Student: The target is a methenyltetrahydrofolate cyclohydrolase from Gammaproteobacteria, with this sequence: MDWHGIQKEVRYLHRELWRKRHSLCPYAGDNPLRLLEPQTIARVLDVQYQELGNLGEQVFSLRGKKFAVAGLVDRQAGRIAVSDGYSDKVKRFTAGHEFGHWVLHPNEVIHRDRPIDGSWLNMPKPAFEKEADFFSACLLLPDNLLKQHFRVRFQTDSRLVFNETAAFHVCSQRAKELVTAQAGSLERELAVARCRSFGGTHFDSLADTFRVSDTAMARRIKELGLIEWP

The binder is a nanobody, which starts as: EVQLVESGGGQVETGGSLRLSCQASGSTSSISITAWFRQRPGKEREFVATIPSYSGRTTYGSSVKGRFTISRDNAKSTVYLQMNSLKPEDTAVYYCYARAQLKQSWGQGTQVTVSS

Modelled complex:
């Protein structure tokens, strides 16, 4: 897979959202996070976007849970739809996933998806589904913007060195557990994604600020290498 | 603003081969994906093959897999469709498709006719 090519497509979309921001969102001011709404993104992509109560009868089964269709791409109708029966965070990430199919996968003429939240529902999946997930993550969690918010919160120029002091400030109740967390786990990234105070400063968590699940934020933090292990 | 021009269509006997070309011009560095579609008489336009610019991972429609091969020459801004073992059912207008700067572009089409 060529993740750089997908990132390039997402950067085009971010640039167009920013360039057209005054016509797309005349009351949003200059806050780039307000541009990352599915309806706004759909206008740039020239595709119809709808949130609907019922997208079809297909049922997905995952880890003993059943899921109805949560997302739909229909190229013949020029339409993307998302079920309105899910949380804002799930609807947004599912929509981003379907925009990924729209941009990246012209062979998917009619495509249906389960709810996608970028979290621990990690099953092996086809490469094109992983591409759509990555598209959604890059779209909703822009690397420049995330790095800015991260560095302000954690009072760093680059990475957070996850020593004992940092662990205590991130989550005092679990500091010992976090310092001893196994390499390759998501434990430190999850704690950082949820973190609401650091070094005497209080803030909304990164996950809440970007309106994604804790796990989606944690995975993005890990992907960008924002936490350093001492 | 990418313009696409297909060529290489024509008439061929069953079992024969043709090679279609799609020449892109304009803002070709912005092309993210290229594909071939076809429209058989009285049918909806259907997917044939795709190749993204960001990978060499090709995908084919089930009716052409194993017989058709998509490829590209980035230096010439050209995408090819090699069609082997042609059948009368392959008779269609073949369209080149590209996505560039988030916009879809279609060529005018080239006729392929496979005679018995």
């Amino acid at each position: 897979m060529d993740w750089h090519g997908i990132q390039k497509e997402v950067r085009y979309l971010h640039r167009e959202l920013w360039r057209k921001r005054h016509s797309l969102c005349p009351y949003a001011g200059d806050n780039p996070l307000r541009l990352l709404e599915p309806q706004t993104i759909a206008r740039v992509l020239d595709v119809q976007y709808q949130e609907l109560g019922n997208l079809g009868e297909q049922v997905f089964s995952l880890r003993g849970k059943k899921f109805a269709v949560a997302g739909l791409v229909d190229r013949q109708a020029g339409r993307i739809a998302v079920s309105d029966g899910y949380s804002d965070k799930v609807k947004r990430f599912t929509a981003g996933h379907e925009f990924g199919h729209w941009v990246l996968h012209p062979n998917e003429v009619i495509h249906r998806d389960r709810p996608i939240d970028g979290s621990w529902l990690n099953m092996p999946k086809p490469a094109f589904e992983k591409e759509a997930d990555f598209f959604s993550a890059c779209l909703l969690l822009p690397d420049n913007l995330l790095k800015q918010h991260f560095r302000v919160r954690f009072q760093t120029d680059s990475r957070l060195v996850f020593n004992e002091t940092a662990a205590f400030h991130v989550c005092s109740q679990r500091a010992k557990e976090l310092v001893t967390a196994q390499a390759g786990s998501l434990e430190r990234e999850l704690a950082v994604a949820r973190c609401r105070s650091f070094g005497g400063t209080h803030f909304d968590s990164l996950a809440d600020t970007f309106r994604v699940s804790d796990t989606a934020m944690a995975r993005r933090i890990k992907e960008l290498g924002l936490i350093e292990w001492p | 603003e990418v313009q696409l021009v297909e060529s290489g269509g024509g008439q061929v006997e069953t079992g024969g081969s043709l090679r279609l070309s799609c020449q892109a011009s304009g803002s070709t560095s912005s092309i993210s994906i290229t594909a071939w579609f076809r429209q058989r008489p009285g049918k909806e336009r259907e997917f044939v093959a795709t190749i993204p610019s960001y990978s060499g991972r090709t995908t084919y429609g089930s009716s052409v897999k194993g017989r058709f091969t998509i490829s590209r020459d980035n230096a010439k801004s050209t995408v090819y469709l090699q069609m082997n073992s042609l059948k009368p059912e392959d008779t269609a207008v073949y369209y080149c498709y590209a996505r560039a700067q988030l916009k879809q572009s279609w060529g005018q089409g080239t006729q392929v006719t496979v005679s018995s």

Where does it sit?

Tutor: Across several target helices and the loop carrying target Pro106. Nonpolar target residues such as Val103 and Leu104 lie alongside the acidic Glu9 and Glu131. Every verdict on binding comes from a computed assessment of the interface, so neither structures nor outcomes are measured. Numbering runs sequentially along each chain rather than following an antibody scheme.

Student: What does T59I+Y97D do in the first trial?

Tutor: It is predicted to impair binding severely. In the parent, meaning the best design so far, binder Thr59 rests against target Asn107 and binder Tyr97 against target Pro106. The variant cannot be placed reliably. Trading a ring for a charge beside proline may be costly, though neither substitution is tested alone.

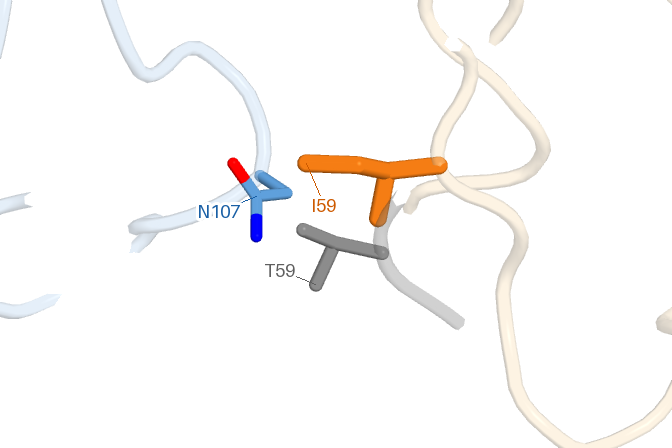
T59I is shown near target Asn107, with the old side chain gray, the new one orange and target residues blue. Dashes in these pictures mark polar contacts in a single prediction; the description keeps to bonds found in a majority of the models.

Student: What about Q101A+Q104W in CDR3?

Tutor: This pair is predicted to improve binding greatly and becomes the parent. Binder Gln104 only grazes target Arg75 and Trp102, whereas tryptophan lies against target Trp102 and Pro106 and hydrogen-bonds to the former's backbone. Binder Ala101 brushes target Tyr12, where glutamine has no lasting contact. The indole, offering a broad face and a hydrogen-bond donor, plausibly helps, but the two effects cannot be separated.

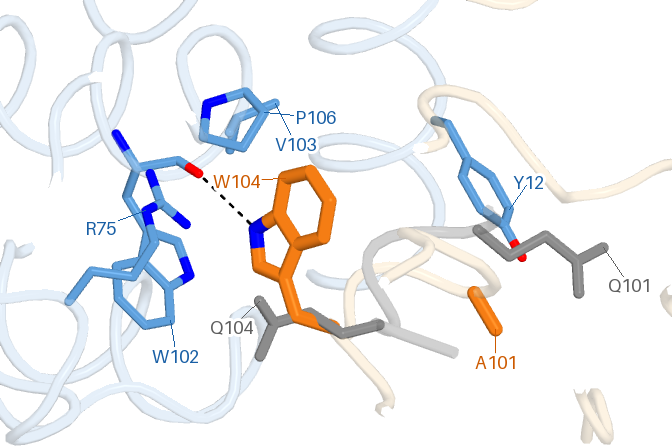
Q101A+Q104W is shown with target Tyr12, Trp102 and Pro106.

Student: And Y97K+L102Y?

Tutor: Predicted binding is sharply impaired. In the parent, Tyr97 touches target Arg75 and Pro106, while binder Leu102 nestles among target Tyr12, Leu13 and Glu16. No dependable arrangement emerges for the variant. Lysine might repel the arginine, or tyrosine might crowd the leucine's niche.

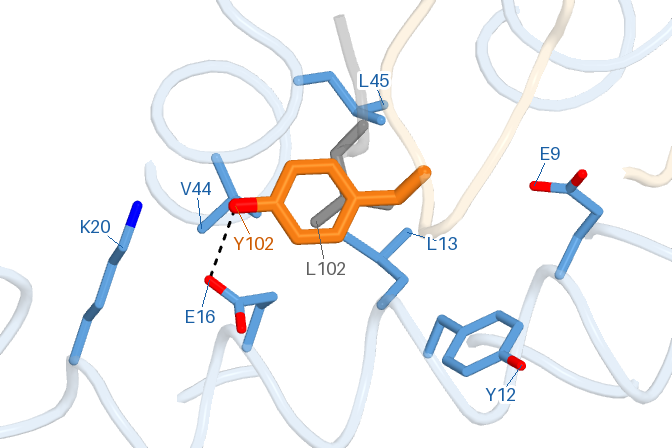
L102Y is shown among target Tyr12, Leu13, Glu16 and Leu45.

Student: How does T50F+S55W+Y97E+K103P fare?

Tutor: It is predicted to impair binding heavily. The parent's Thr50 and Tyr97 meet target Pro106, its Ser55 meets target Asp2, and its Lys103 meets target Asp46. Bulk, charge and a backbone constraint arrive together, and without a trustworthy model the cause stays open.

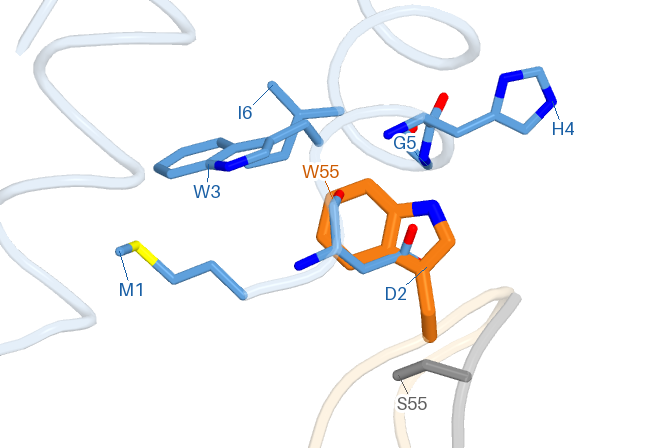
S55W appears near target Asp2 and Trp3, with the variant overlaid on the parent's pose.

Student: What happens with Y54N+R57I+Y97W+W104Y?

Tutor: A large impairment of binding is predicted. Isoleucine cannot keep binder Arg57's salt bridge to target Glu131, and asparagine removes the ring lying against target Asp2 and Gly5. Both exchanges beside target Pro106 remain aromatic but alter shape. The new contacts are too uncertain to read.

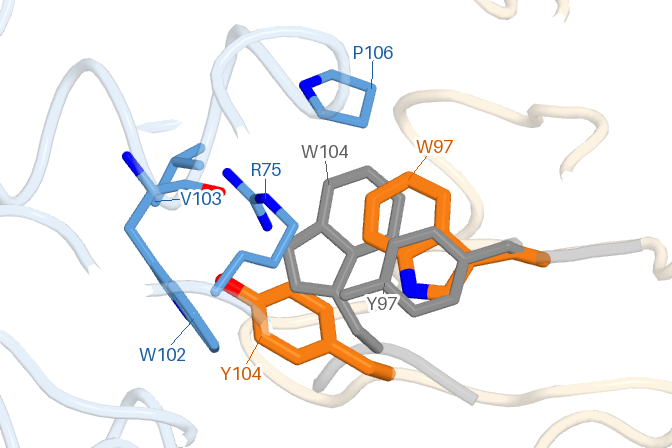
Y97W and W104Y appear near target Arg75, Trp102 and Pro106, with the variant overlaid on the parent's pose.

Student: And Y54R+K103N?

Tutor: These are predicted to impair binding greatly. Binder Tyr54 contacts target Asp2 and Gly5, and binder Lys103 contacts target Asp46. Arginine near an aspartate sounds attractive, yet the variant finds no convincing placement. Losing either the ring or the lysine's charge could matter.

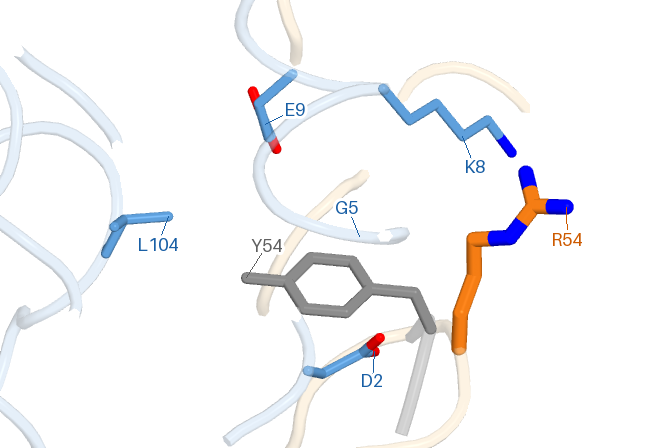
Y54R appears near target Asp2 and Gly5, with the variant overlaid on the parent's pose.

Student: What comes of R99K+W104Y?

Tutor: Modelled binding is strongly impaired. Binder Lys99 still touches target Val103 but lacks arginine's salt bridge to target Glu9. Binder Tyr104 makes no steady contact, giving up tryptophan's hold on target Trp102 and Pro106. Binder Ala35, Phe37 and Phe47 also lose contacts with the target loop, so even conservative substitutions can have wide effects.

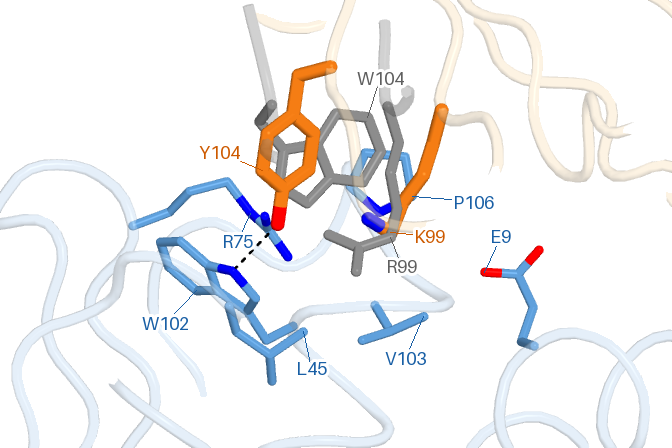
R99K+W104Y is shown with target Glu9, Trp102, Val103 and Pro106.

Student: How about I33N+T34M+A101Q+W104E?

Tutor: The set is predicted to impair binding severely, leaving no reliable complex. Binder Ile33 covers target Leu104 and Pro106, and binder Trp104 covers target Trp102 and Pro106, while the other two positions contribute little contact. Making both covering residues polar may be too much, but no single substitution can be blamed.

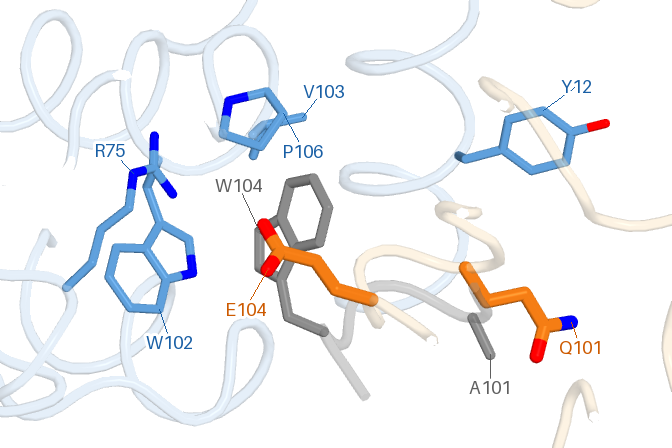
A101Q and W104E are shown with target Tyr12, Trp102 and Pro106.

Student: And Y54F+W104Y?

Tutor: The prediction is greatly impaired binding. Binder Phe54 keeps target Gly5 and exchanges target Asp2 for Ile6 and Leu104, reasonable partners for a nonpolar ring. Binder Tyr104, however, only skims target Trp102, and the same loop contacts vanish as with R99K+W104Y. That recurrence casts suspicion on the shared substitution.

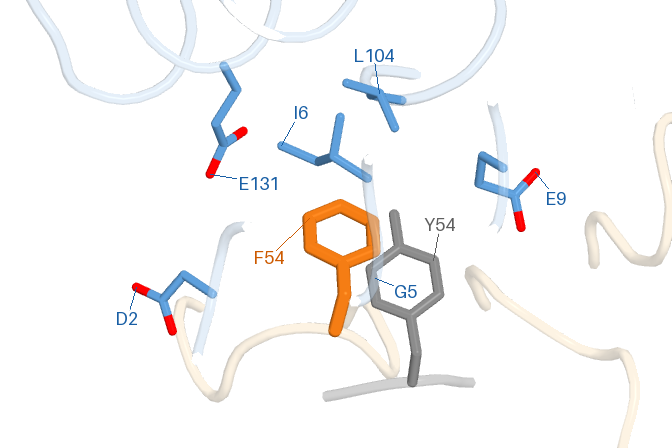
Y54F is shown with target Asp2, Gly5, Ile6 and Leu104.

Student: What does R57Y+Y97R give?

Tutor: It is expected to impair binding sharply. The binder gives up its salt bridge to target Glu131 and replaces the ring against target Arg75 and Pro106 with a positive side chain. Charge repulsion is plausible, though the variant's placement is too doubtful to confirm it.

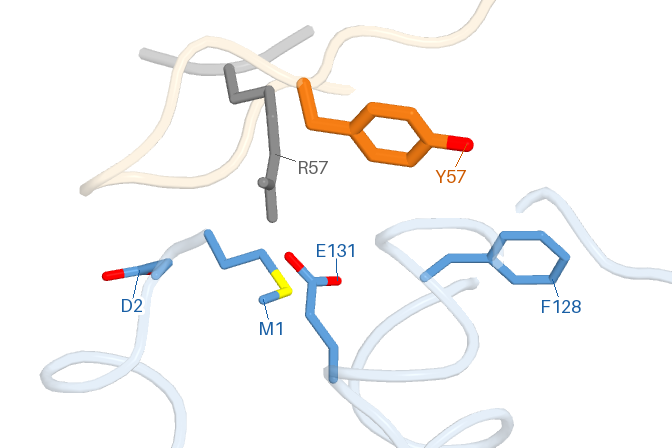
R57Y is shown with target Phe128 and Glu131.

Student: And S32T+W104Y?

Tutor: This is predicted to impair binding, though less drastically. Binder Thr32 keeps serine's hydrogen bond to target Glu9 and adds packing there. Binder Tyr104 now engages target Val103 and its backbone instead of target Trp102 and Pro106. Tyrosine apparently can find a partner without reproducing tryptophan's fit.

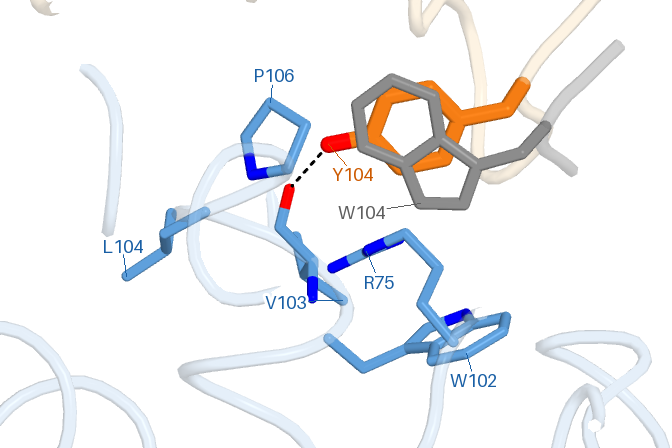
W104Y is shown with target Trp102, Val103 and Pro106.

Student: Where does I33N+R99L lead?

Tutor: It is predicted to improve binding, and both substitutions pass into the parent. Binder Asn33 trades isoleucine's contacts with target Leu104 and Pro106 for a hydrogen bond to the backbone of target Val103. Binder Leu99 loses the salt bridge to target Glu9 and makes only glancing contact. Meanwhile, binder Ser53 hydrogen-bonds to that glutamate, and binder Tyr54 to the backbone of target Leu104. The new bonds may outweigh the losses.

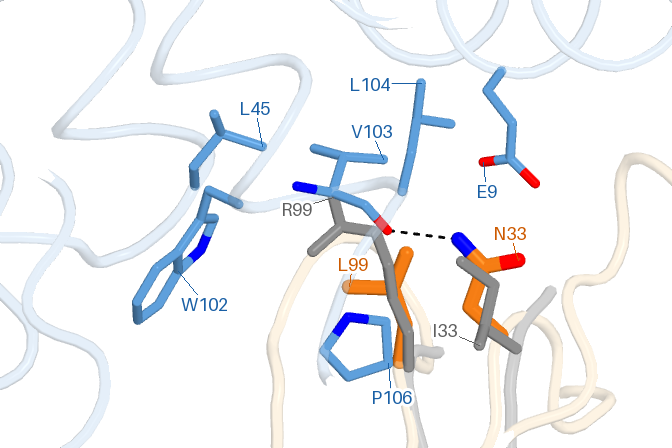
I33N+R99L is shown with target Glu9, Val103, Leu104 and Pro106.

Student: What about S32Y+P52R+Y54T+K103R?

Tutor: Predicted binding improves, making this the parent. Where serine scarcely reaches target Glu9, binder Tyr32 spreads over target Gly5, Glu9, Val103 and Leu104. Binder Arg52, replacing a proline with no steady contact, forms a salt bridge with target Glu131 and a hydrogen bond to the backbone of target Leu104. Both are partners of the outgoing Tyr54, so arginine may take over its role while the smaller Thr54 hydrogen-bonds to target Asp2. Binder Arg103 stays against target Asp46 but approaches the like-charged target Lys20. The gain belongs to the group.

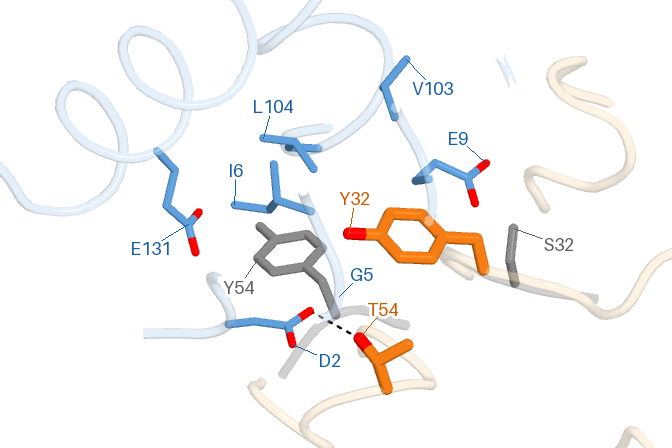
S32Y and Y54T are shown with target Asp2, Gly5, Glu9 and Leu104.

Student: How does S29T+A35L turn out?

Tutor: It is predicted to impair binding greatly, with no credible placement. In the parent, Ser29 hydrogen-bonds to target Tyr12, and binder Ala35 sits against target Pro106. Leucine may be too large for that space, although threonine's extra methyl could also interfere.

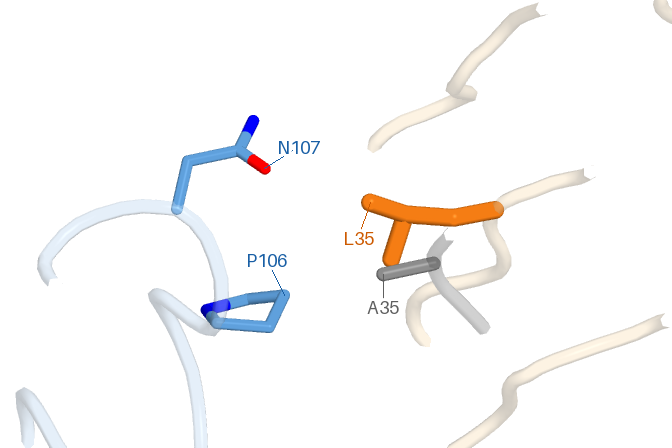
A35L is shown beside target Pro106 and Asn107.

Student: And Y32Q+L102F?

Tutor: Predicted binding is essentially unchanged, so the parent stays. Binder Gln32 replaces tyrosine's broad coverage with a hydrogen bond to target Glu9 and contact with target Tyr12. Binder Phe102 keeps most of leucine's neighbours, exchanging target Glu9 for Val103. Either both positions tolerate these substitutions or their effects cancel.

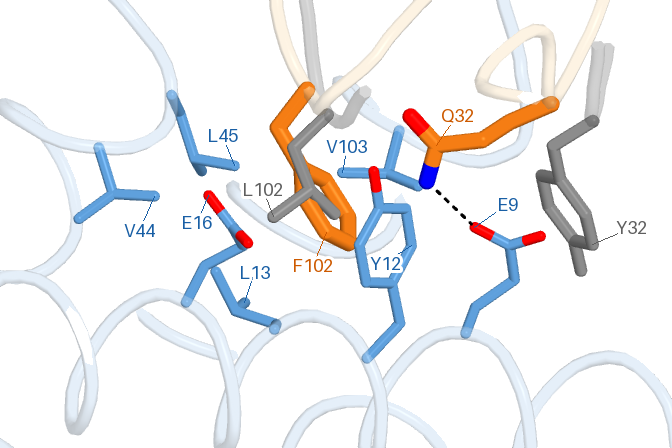
Y32Q+L102F is shown with target Glu9, Tyr12, Leu13 and Val103.

Student: What does A35D+S55R do?

Tutor: The pair is predicted to impair binding severely. Binder Asp35 loses alanine's contact with target Pro106. Binder Arg55 stays against target Asp2 and adds a backbone hydrogen bond, but the nanobody shifts, and its Tyr32 leaves target Glu9 and Val103. A charge may suit the proline's surface poorly, though arginine could also drive the shift.

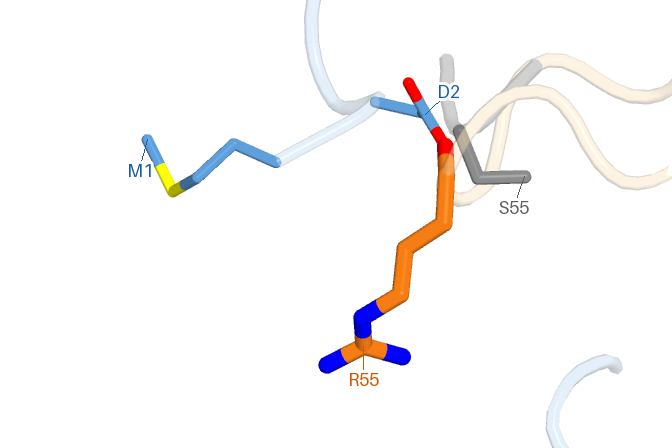
S55R appears near target Met1 and Asp2, with the parent overlaid on the new pose.

Student: Which design is best overall?

Tutor: The one carrying S32Y+I33N+P52R+Y54T+R99L+Q101A+K103R+Q104W. It is predicted to bind far better than the start, with a confidently modelled interface. Its sequence is: EVQLVESGGGQVETGGSLRLSCQASGSTSSIYNTAWFRQRPGKEREFVATIRSTSGRTTYGSSVKGRFTISRDNAKSTVYLQMNSLKPEDTAVYYCYALAALRWSWGQGTQVTVSS

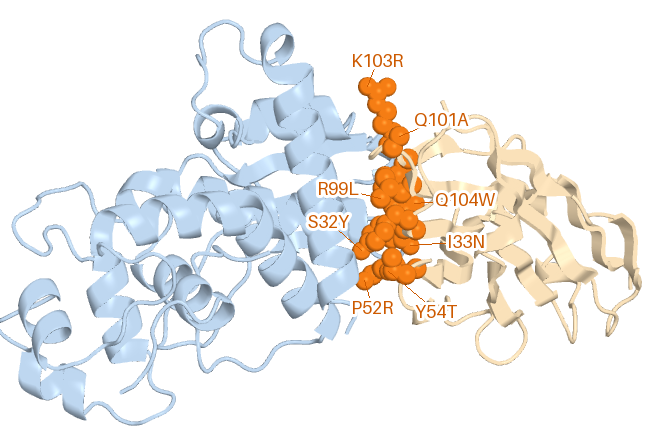
The final complex shows the target in pale blue and the binder in pale orange, with side chains that differ from the start as orange spheres.

Student: So what does this target want from a binder?

Tutor: The predictions favor a close fit around target Pro106, supplied by the binder's Trp104, Tyr97 and small Ala35, with the tryptophan also bonding to the backbone of target Trp102. They favor hydrogen-bond donors, binder Asn33 and Arg52, facing the backbone of target Val103 and Leu104, and positive charges at binder positions 52 and 57 facing target Glu131. There appears to be more freedom at binder position 102, where leucine or phenylalanine meets target Tyr12, Leu13 and Leu45, and at binder position 32, where tyrosine or glutamine meets target Glu9.

They argue against replacing binder Tyr97 or Trp104, even with another aromatic, and against bulk or charge at binder position 35. Since every trial combines substitutions, each of these preferences remains an inference.